# A nanobody against a bacterial peptidyl-prolyl cis-trans isomerase

The target, a bacterial peptidyl-prolyl cis-trans isomerase: MKYTVLKEGIGTDIKAGDQASVHYIGWLKDNGNLFDSSRQRGNPFVFPVGAGRVIRGWDIGVDMMKVGGHWIFILPPELAYGQRGAGGDIPPGATLVFDVEVLGIQ

The starting nanobody, numbered sequentially along its chain: QVQLQESGGGLVQAGGSLRLSCAASERTFSNYAVGWFRQGPGKEREFAAAISASGDRTYYADSVKGRFTISRDNDKNTVYLQMNSLKPDDTAVYYCAAVFALRSLVTRRLEEYDYWGQGTQVTVSS

Predicted complex (target, then binder):
């Protein structure tokens, strides 16, 4: 996977087992179509890092971040939804882009 | 671990309406996509409707389009299925199901949902 650091953050390092609180936007790399966003919901997304509760690229990527960090991830399909895709919005073999901001640990 | 509880089922005459509710134990239910599935007598469980975690994407089986409306109230940790113009063929046990956002997205595929309610019976008399 590839990533770009927009903001490194100065807070606590994220580690496996943390309940990370994030805002994110996800879109398809090939056409820019947005498929999900916590910012539209108005509530942060909270998940246990490294627990397999989300796609693999998230467990790997967020584990590298700090509280206050803001990164862009480019996830190949093997770190996302693979050749099966997901829902009506993620086609087979899709590369995904995620804008992820870590707000805190709960 | 989210626990789901359906309610609102019952007996209704053809042409009538019911509203099903799916209540969740977890205050962060807004982080879950939710689907409604149904299983008629002697049939396999089939997709009826689904709603994204944000509530901005909804999907319906062709057999219920225009009659069923899925919605959510994240303040109440509840997803609703409004069923209008009910037909005898809508008779089934209705299950709500949930999957954590970014584990999967809103989907018609029942195997992608991790958490399931116990079901509520809907019976539509002719």
């Amino acid at each position: 996977m590839k990533y770009t650091v927009l903001k490194e953050g100065i807070g606590t390092d994220i580690k496996a087992g943390d309940q990370a609180s994030v805002h994110y936007i996800g879109w398809l790399k090939d056409n820019g179509n947005l498929f999900d966003s916590s910012r539209q919901r108005g509530n942060p997304f909270v998940f246990p890092v490294g627990a397999g509760r989300v796609i693999r690229g998230w467990d790997i990527g967020v584990d590298m971040m700090k509280v206050g960090g803001h990164w862009i991830f480019i996830l190949p399909p093997e770190l996302a939804y693979g050749q099966r895709g997901a829902g009506g919005d993620i086609p087979p073999g899709a590369t995904l882009v995620f804008d992820v901001e870590v707000l805190g640990i709960q | 671990q989210v626990q789901l509880q359906e309610s609102g089922g019952g007996l209704v005459q053809a042409g009538g309406s019911l509203r099903l509710s799916c209540a969740a134990s977890e205050r962060t239910f807004s982080n879950y996509a939710v689907g409604w599935f149904r299983q008629g007598p002697g049939k396999e469980r089939e997709f009826a409707a689904a709603i994204s975690a944000s509530g901005d994407r909804t999907y319906y089986a062709d057999s219920v389009k225009g009659r069923f409306t899925i919605s959510r109230d994240n303040d109440k940790n509840t997803v609703y299925l409004q069923m209008n113009s009910l037909k005898p063929d809508d008779t089934a046990v209705y299950y709500c199901a949930a999957v954590f956002a970014l584990r999967s997205l809103v989907t018609r595929r029942l195997e992608e949902y991790d958490y399931w309610g116990q079901g509520t019976q809907v019976t539509v008399s002719s």

All structures and changes in binding described here were computed, with none measured experimentally.

## CDR3 and the aromatic pocket

The first design swapped the binder's Leu102 to Phe, and predicted affinity fell sharply. This CDR3 leucine had sat among the target's Tyr24, Phe45, Val54, Trp58 and Phe98, its backbone hydrogen-bonded to Ile55 and Tyr81. The variant had no reliable pose, leaving the cause unclear.

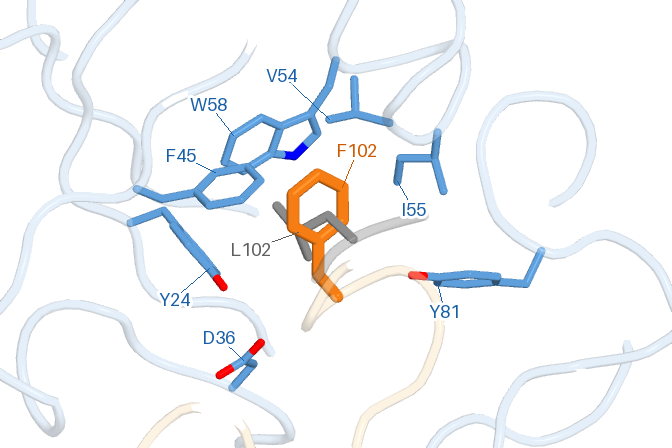
Leu102 to Phe near the target's Tyr24, Phe45 and Trp58, with the old side chain gray, the new one orange and target residues blue. These views use one predicted model apiece and draw its polar contacts as dashes; the text follows the consensus of the predictions, so the two can differ.

Swapping Val106 to Gln and Glu112 to Lys, both in CDR3, gave a large predicted loss. Val106 had only grazed the target's Gly87 and Gly88, and Glu112 had no stable partner. Such sparse contacts did not explain why the complex became uncertain.

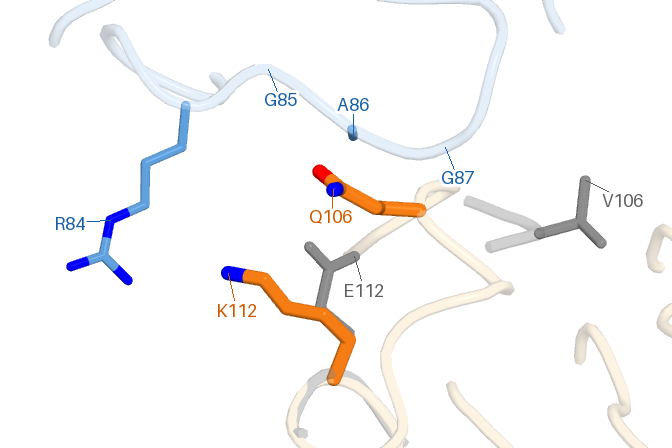
Val106 to Gln and Glu112 to Lys, overlaid on the earlier pose beside target residues Arg84 to Gly87.

With Leu102 to Phe and Arg103 to Gln together, the modelled interaction became much stronger. The pose shifted, and Phe102 packed into the same pocket, now also against the target's Ile55 and Tyr81. Whereas Arg103 had lain against the target's Arg53, Gln103 hydrogen-bonded to Arg41 and the Asn43 backbone, and through its own backbone to Tyr24 and Asp36. The binder's Asp56 gained a salt bridge to the target's Arg41, and its Ser104 bonded to Asp36, while some CDR1 and CDR2 packing disappeared.

Since Phe102 alone had lost ground, the gain depended on Gln103, by itself or in partnership. A neutral amide plausibly suited this arginine-bearing surface better than another positive charge. This design became the incumbent.

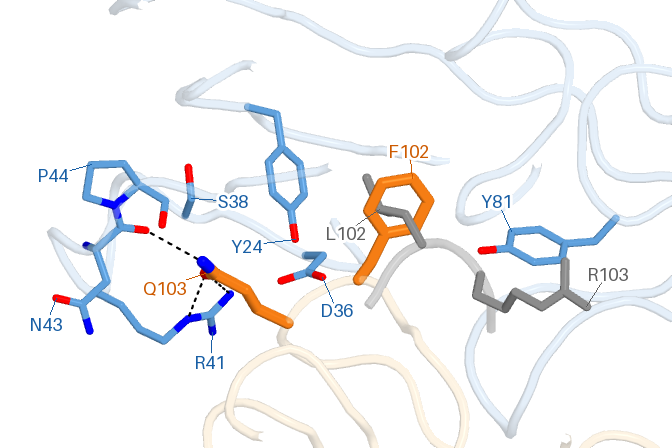
Leu102 to Phe and Arg103 to Gln, with the target's Tyr24, Asp36, Arg41, Asn43 and Tyr81.

## The surface around the target's Phe35

Changing Gln103 to Glu and Leu105 to Phe made a far poorer predicted binder. Despite its complementary charge, Glu103 lost the bond to the target's Arg41. It also lost the one to the Asn43 backbone, perhaps because a carboxylate cannot donate hydrogen bonds. Leu105 had packed against the target's Phe35, Tyr81 and Ile90, but Phe105 reached only Ala86. Either swap could have been responsible.

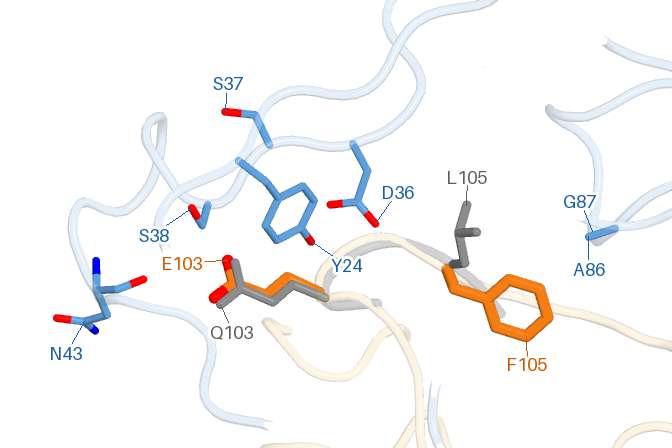
Gln103 to Glu and Leu105 to Phe, with the target's Tyr24, Asp36, Ser38, Asn43 and Ala86.

Leu105 to Lys, on its own, scored far below the incumbent. No dependable pose emerged, and the hydrophobic patch that had held the leucine was probably a costly place for a charge.

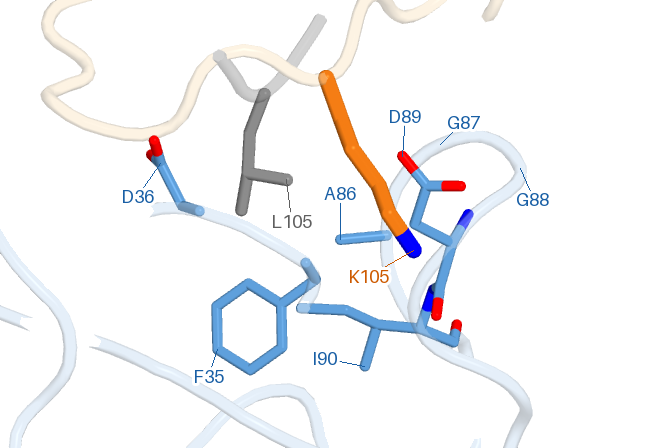
Leu105 to Lys, overlaid on the earlier pose near the target's Phe35, Asp36 and Ile90.

## CDR2 and the flanks of the pocket

The next design combined Ser54 to Arg, Asp56 to Ala, Phe100 to Ile and Ser104 to Ala, and predicted affinity dropped steeply. Ser54 and Asp56 in CDR2, along with Ser104, had all contacted the target's Arg41, while Phe100 had covered Phe45, Phe47, Arg53 and Val54. The swaps removed polar partners, put a like charge near Arg41 and took away a ring, but without a credible pose none could be singled out.

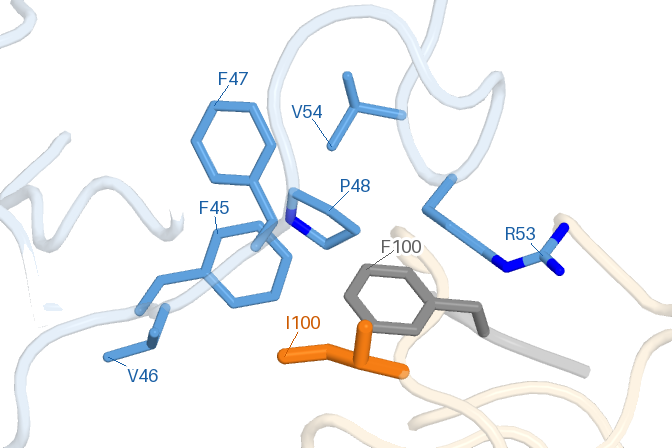
Phe100 to Ile, with the target's Phe45, Phe47, Arg53 and Val54.

A large predicted loss followed Asp56 to Tyr with Phe102 to Tyr, and the binder could not be placed reliably. Tyr56 could not keep the salt bridge to the target's Arg41, and Tyr102 may have forced a hydroxyl into a largely nonpolar pocket.

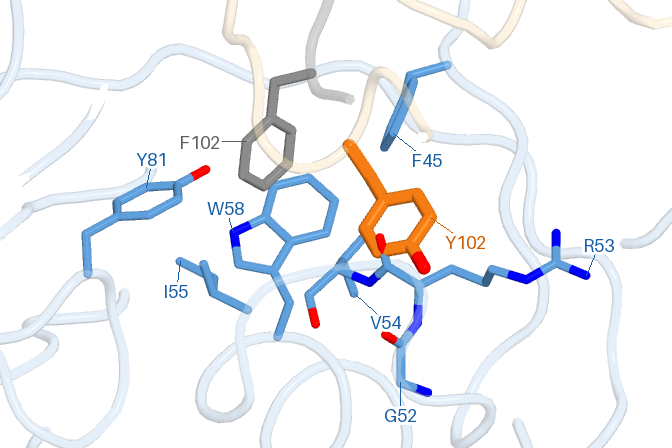
Phe102 to Tyr, overlaid on the earlier pose among the target's Phe45, Val54, Ile55, Trp58 and Tyr81.

## The target's Arg84 loop

Tyr59 to Asp in CDR2, paired with Arg109 to Gly in CDR3, greatly weakened the modelled interaction and left the pose unresolved. Tyr59 had brushed the target's Gly88 and Asp89, so an aspartate there risked repulsion. Arg109 had hydrogen-bonded to the backbone of the target's Arg84 despite their like charges, a bond that may have been worth keeping.

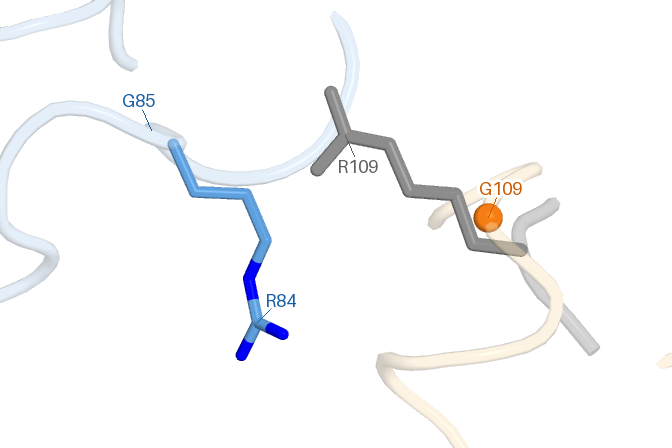
Arg109 to Gly beside the target's Arg84 and Gly85.

The design with Ser54 to Tyr and Glu112 to Gln also scored far below the incumbent. Ser54 had fitted against the target's Arg41, and Glu112 had formed a salt bridge with Arg84 in the incumbent's pose. Added bulk or lost charge might have mattered, but no trustworthy structure was available to distinguish them.

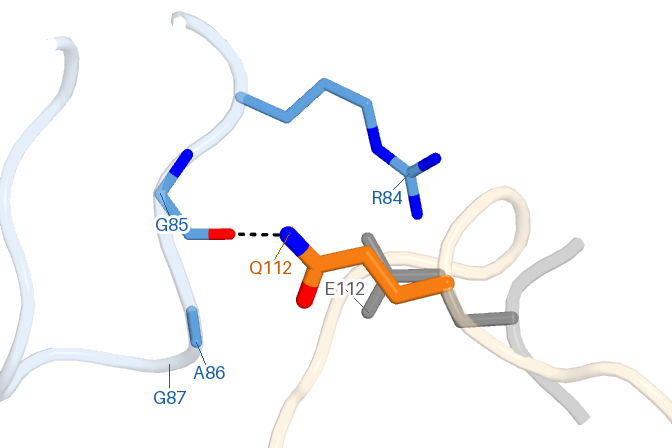
Glu112 to Gln, with the target loop from Arg84 to Gly87.

## CDR3 along the target's Asp36 and Tyr81

Ser104 to Asn alone produced a much poorer predicted binder, with no settled pose. The serine had lain against the target's Asp36 and hydrogen-bonded to both it and Arg41. Asparagine is polar too, which suggested that room was the limitation.

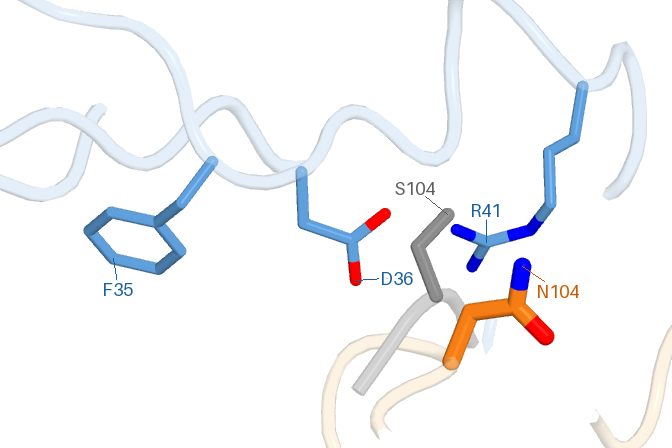
Ser104 to Asn, with the target's Phe35, Asp36 and Arg41.

When Phe100 went to Asp and Leu105 to Arg, predicted affinity plunged. The complex could not be modelled convincingly. Both swaps put charges where hydrophobic side chains had covered target phenylalanines, probably sacrificing packing and making burial costly.

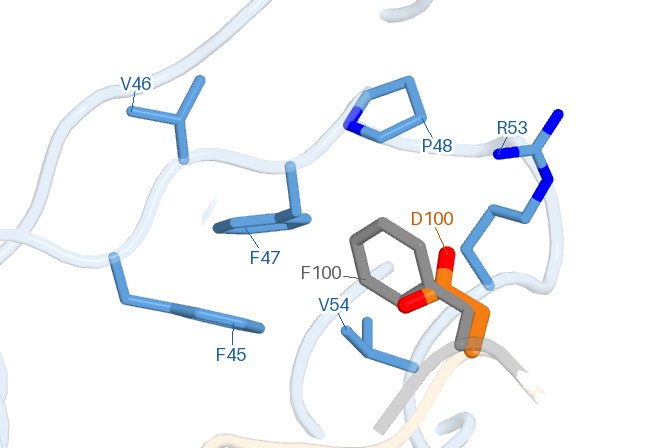
Phe100 to Asp, overlaid on the earlier pose near the target's Phe45, Phe47 and Arg53.

Leu105 to Ile brought a predicted gain. Isoleucine kept the packing on the target's Phe35 and Ile90 but gave up Tyr81, so the contacts did not account for the improvement. Its branching near the backbone may have suited the loop's shape. This design took over as incumbent.

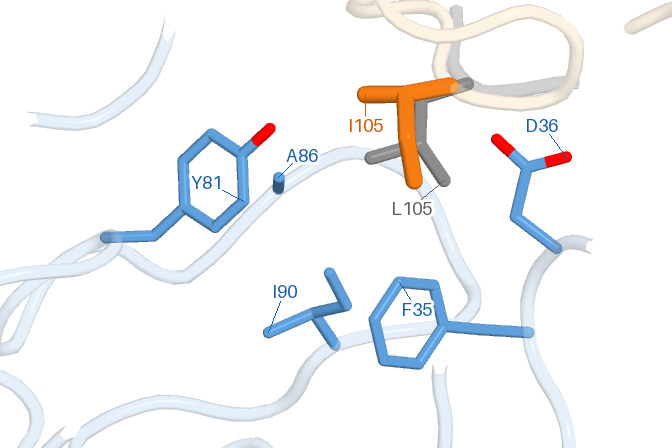
Leu105 to Ile, with the target's Phe35, Tyr81 and Ile90.

Ser104 to Gly, Val106 to Ile, Thr107 to Tyr and Asp114 to Glu together strengthened the modelled interaction. Gly104 retained only its backbone bond to the target's Asp36. Ile106 formed a backbone hydrogen bond with Gly87, which valine had merely skimmed. Unlike the threonine, Tyr107 engaged the target, bonding to Tyr81 and packing on Tyr81 and Ala86. Position 114 stayed out of contact.

Elsewhere, the binder's Ser54 gained a bond to the target's Arg41, Gln103 traded its Asp36 bond for one to the Pro44 backbone, and Glu112 lost its salt bridge. No single swap could be credited, and all were carried into the new incumbent.

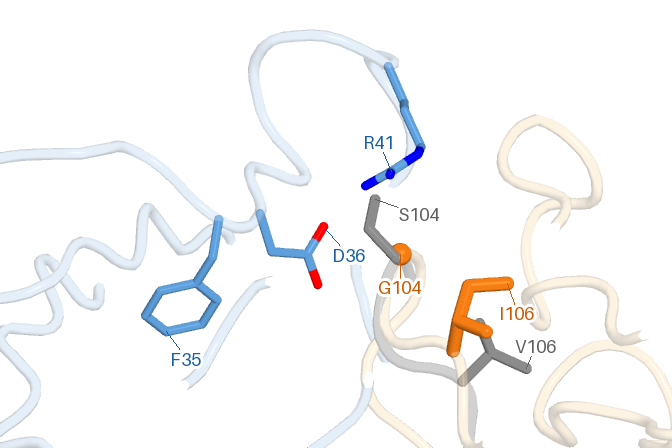
Ser104 to Gly and Val106 to Ile, with the target's Phe35, Asp36 and Arg41.

Phe100 to Tyr with Ile105 to Thr gave a large predicted loss. Tyr100 kept the ring's packing and added a hydrogen bond to the target's Val46 backbone. Thr105, however, lost the contact with Phe35, and Tyr107 lost its bond to the target's Tyr81. The polar threonine was the likelier cause, although it was not tested alone.

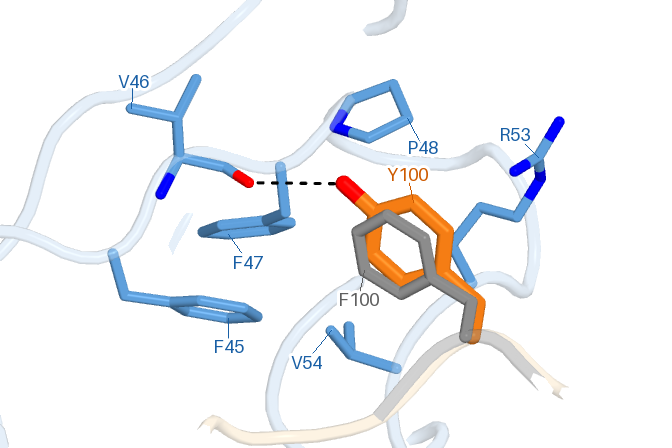
Phe100 to Tyr, with the target's Phe45, Val46, Phe47, Pro48 and Arg53.

Predicted affinity fell heavily with Ile105 to Phe and Glu111 to Gly. Phe105 left the target's Phe35 and found no lasting partner, while Gly111 gave up only a glancing contact with Arg84. The binder's Ile106 and Tyr107 also lost their hold on Gly87 and Tyr81, suggesting that the ring displaced this stretch of CDR3.

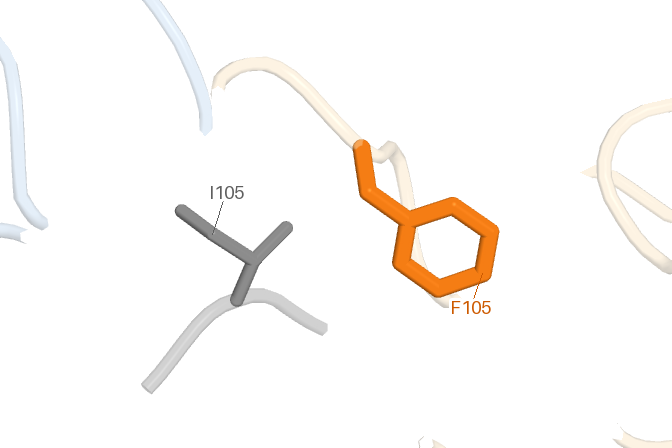
Ile105 to Phe, with the old binder overlaid on the new pose and no target residue close enough to draw.

## CDR2 at the target's Arg41

Ser54 to Asp made a poorer predicted binder. Asp54 replaced the serine's hydrogen bond to the target's Arg41 with a salt bridge, but the binder's Asp56 lost its own. The neighboring carboxylates apparently competed for the same arginine.

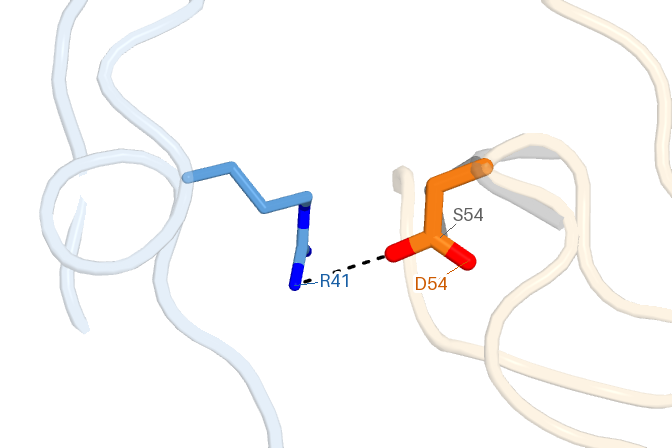
Ser54 to Asp beside the target's Arg41.

## The interface as a whole

The best design carried Phe102, Gln103, Gly104, Ile105, Ile106, Tyr107 and Glu114. It was a far better predicted binder than the start, and its interface was modelled with confidence.

Its sequence: QVQLQESGGGLVQAGGSLRLSCAASERTFSNYAVGWFRQGPGKEREFAAAISASGDRTYYADSVKGRFTISRDNDKNTVYLQMNSLKPDDTAVYYCAAVFAFQGIIYRRLEEYEYWGQGTQVTVSS

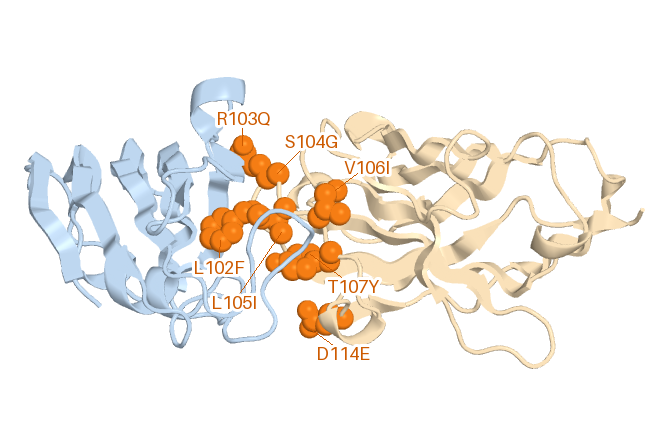
The final complex, with the target pale blue, the binder pale orange and side chains that differ from the start as orange spheres.

The predictions favored a CDR3 with Phe102 in the target's aromatic pocket, provided the neutral Gln103 accompanied it, and a ring at 100 over the target's Phe45 and Phe47. They preferred a small residue at 104 and an aliphatic one, ideally isoleucine, at 105 against the target's Phe35. Ile106 and Tyr107, introduced as part of a group, extended the interface to the target's Gly87 and Tyr81. In CDR2, the favored partners for the target's Arg41 were Ser54 and Asp56.

The models argued against a charge at 105, extra bulk at 104 and a second carboxylate at 54. On the weaker evidence of combined swaps, they also disfavored a ring or polar group at 105, a hydroxyl at 102 and a negative charge at 100 or 103.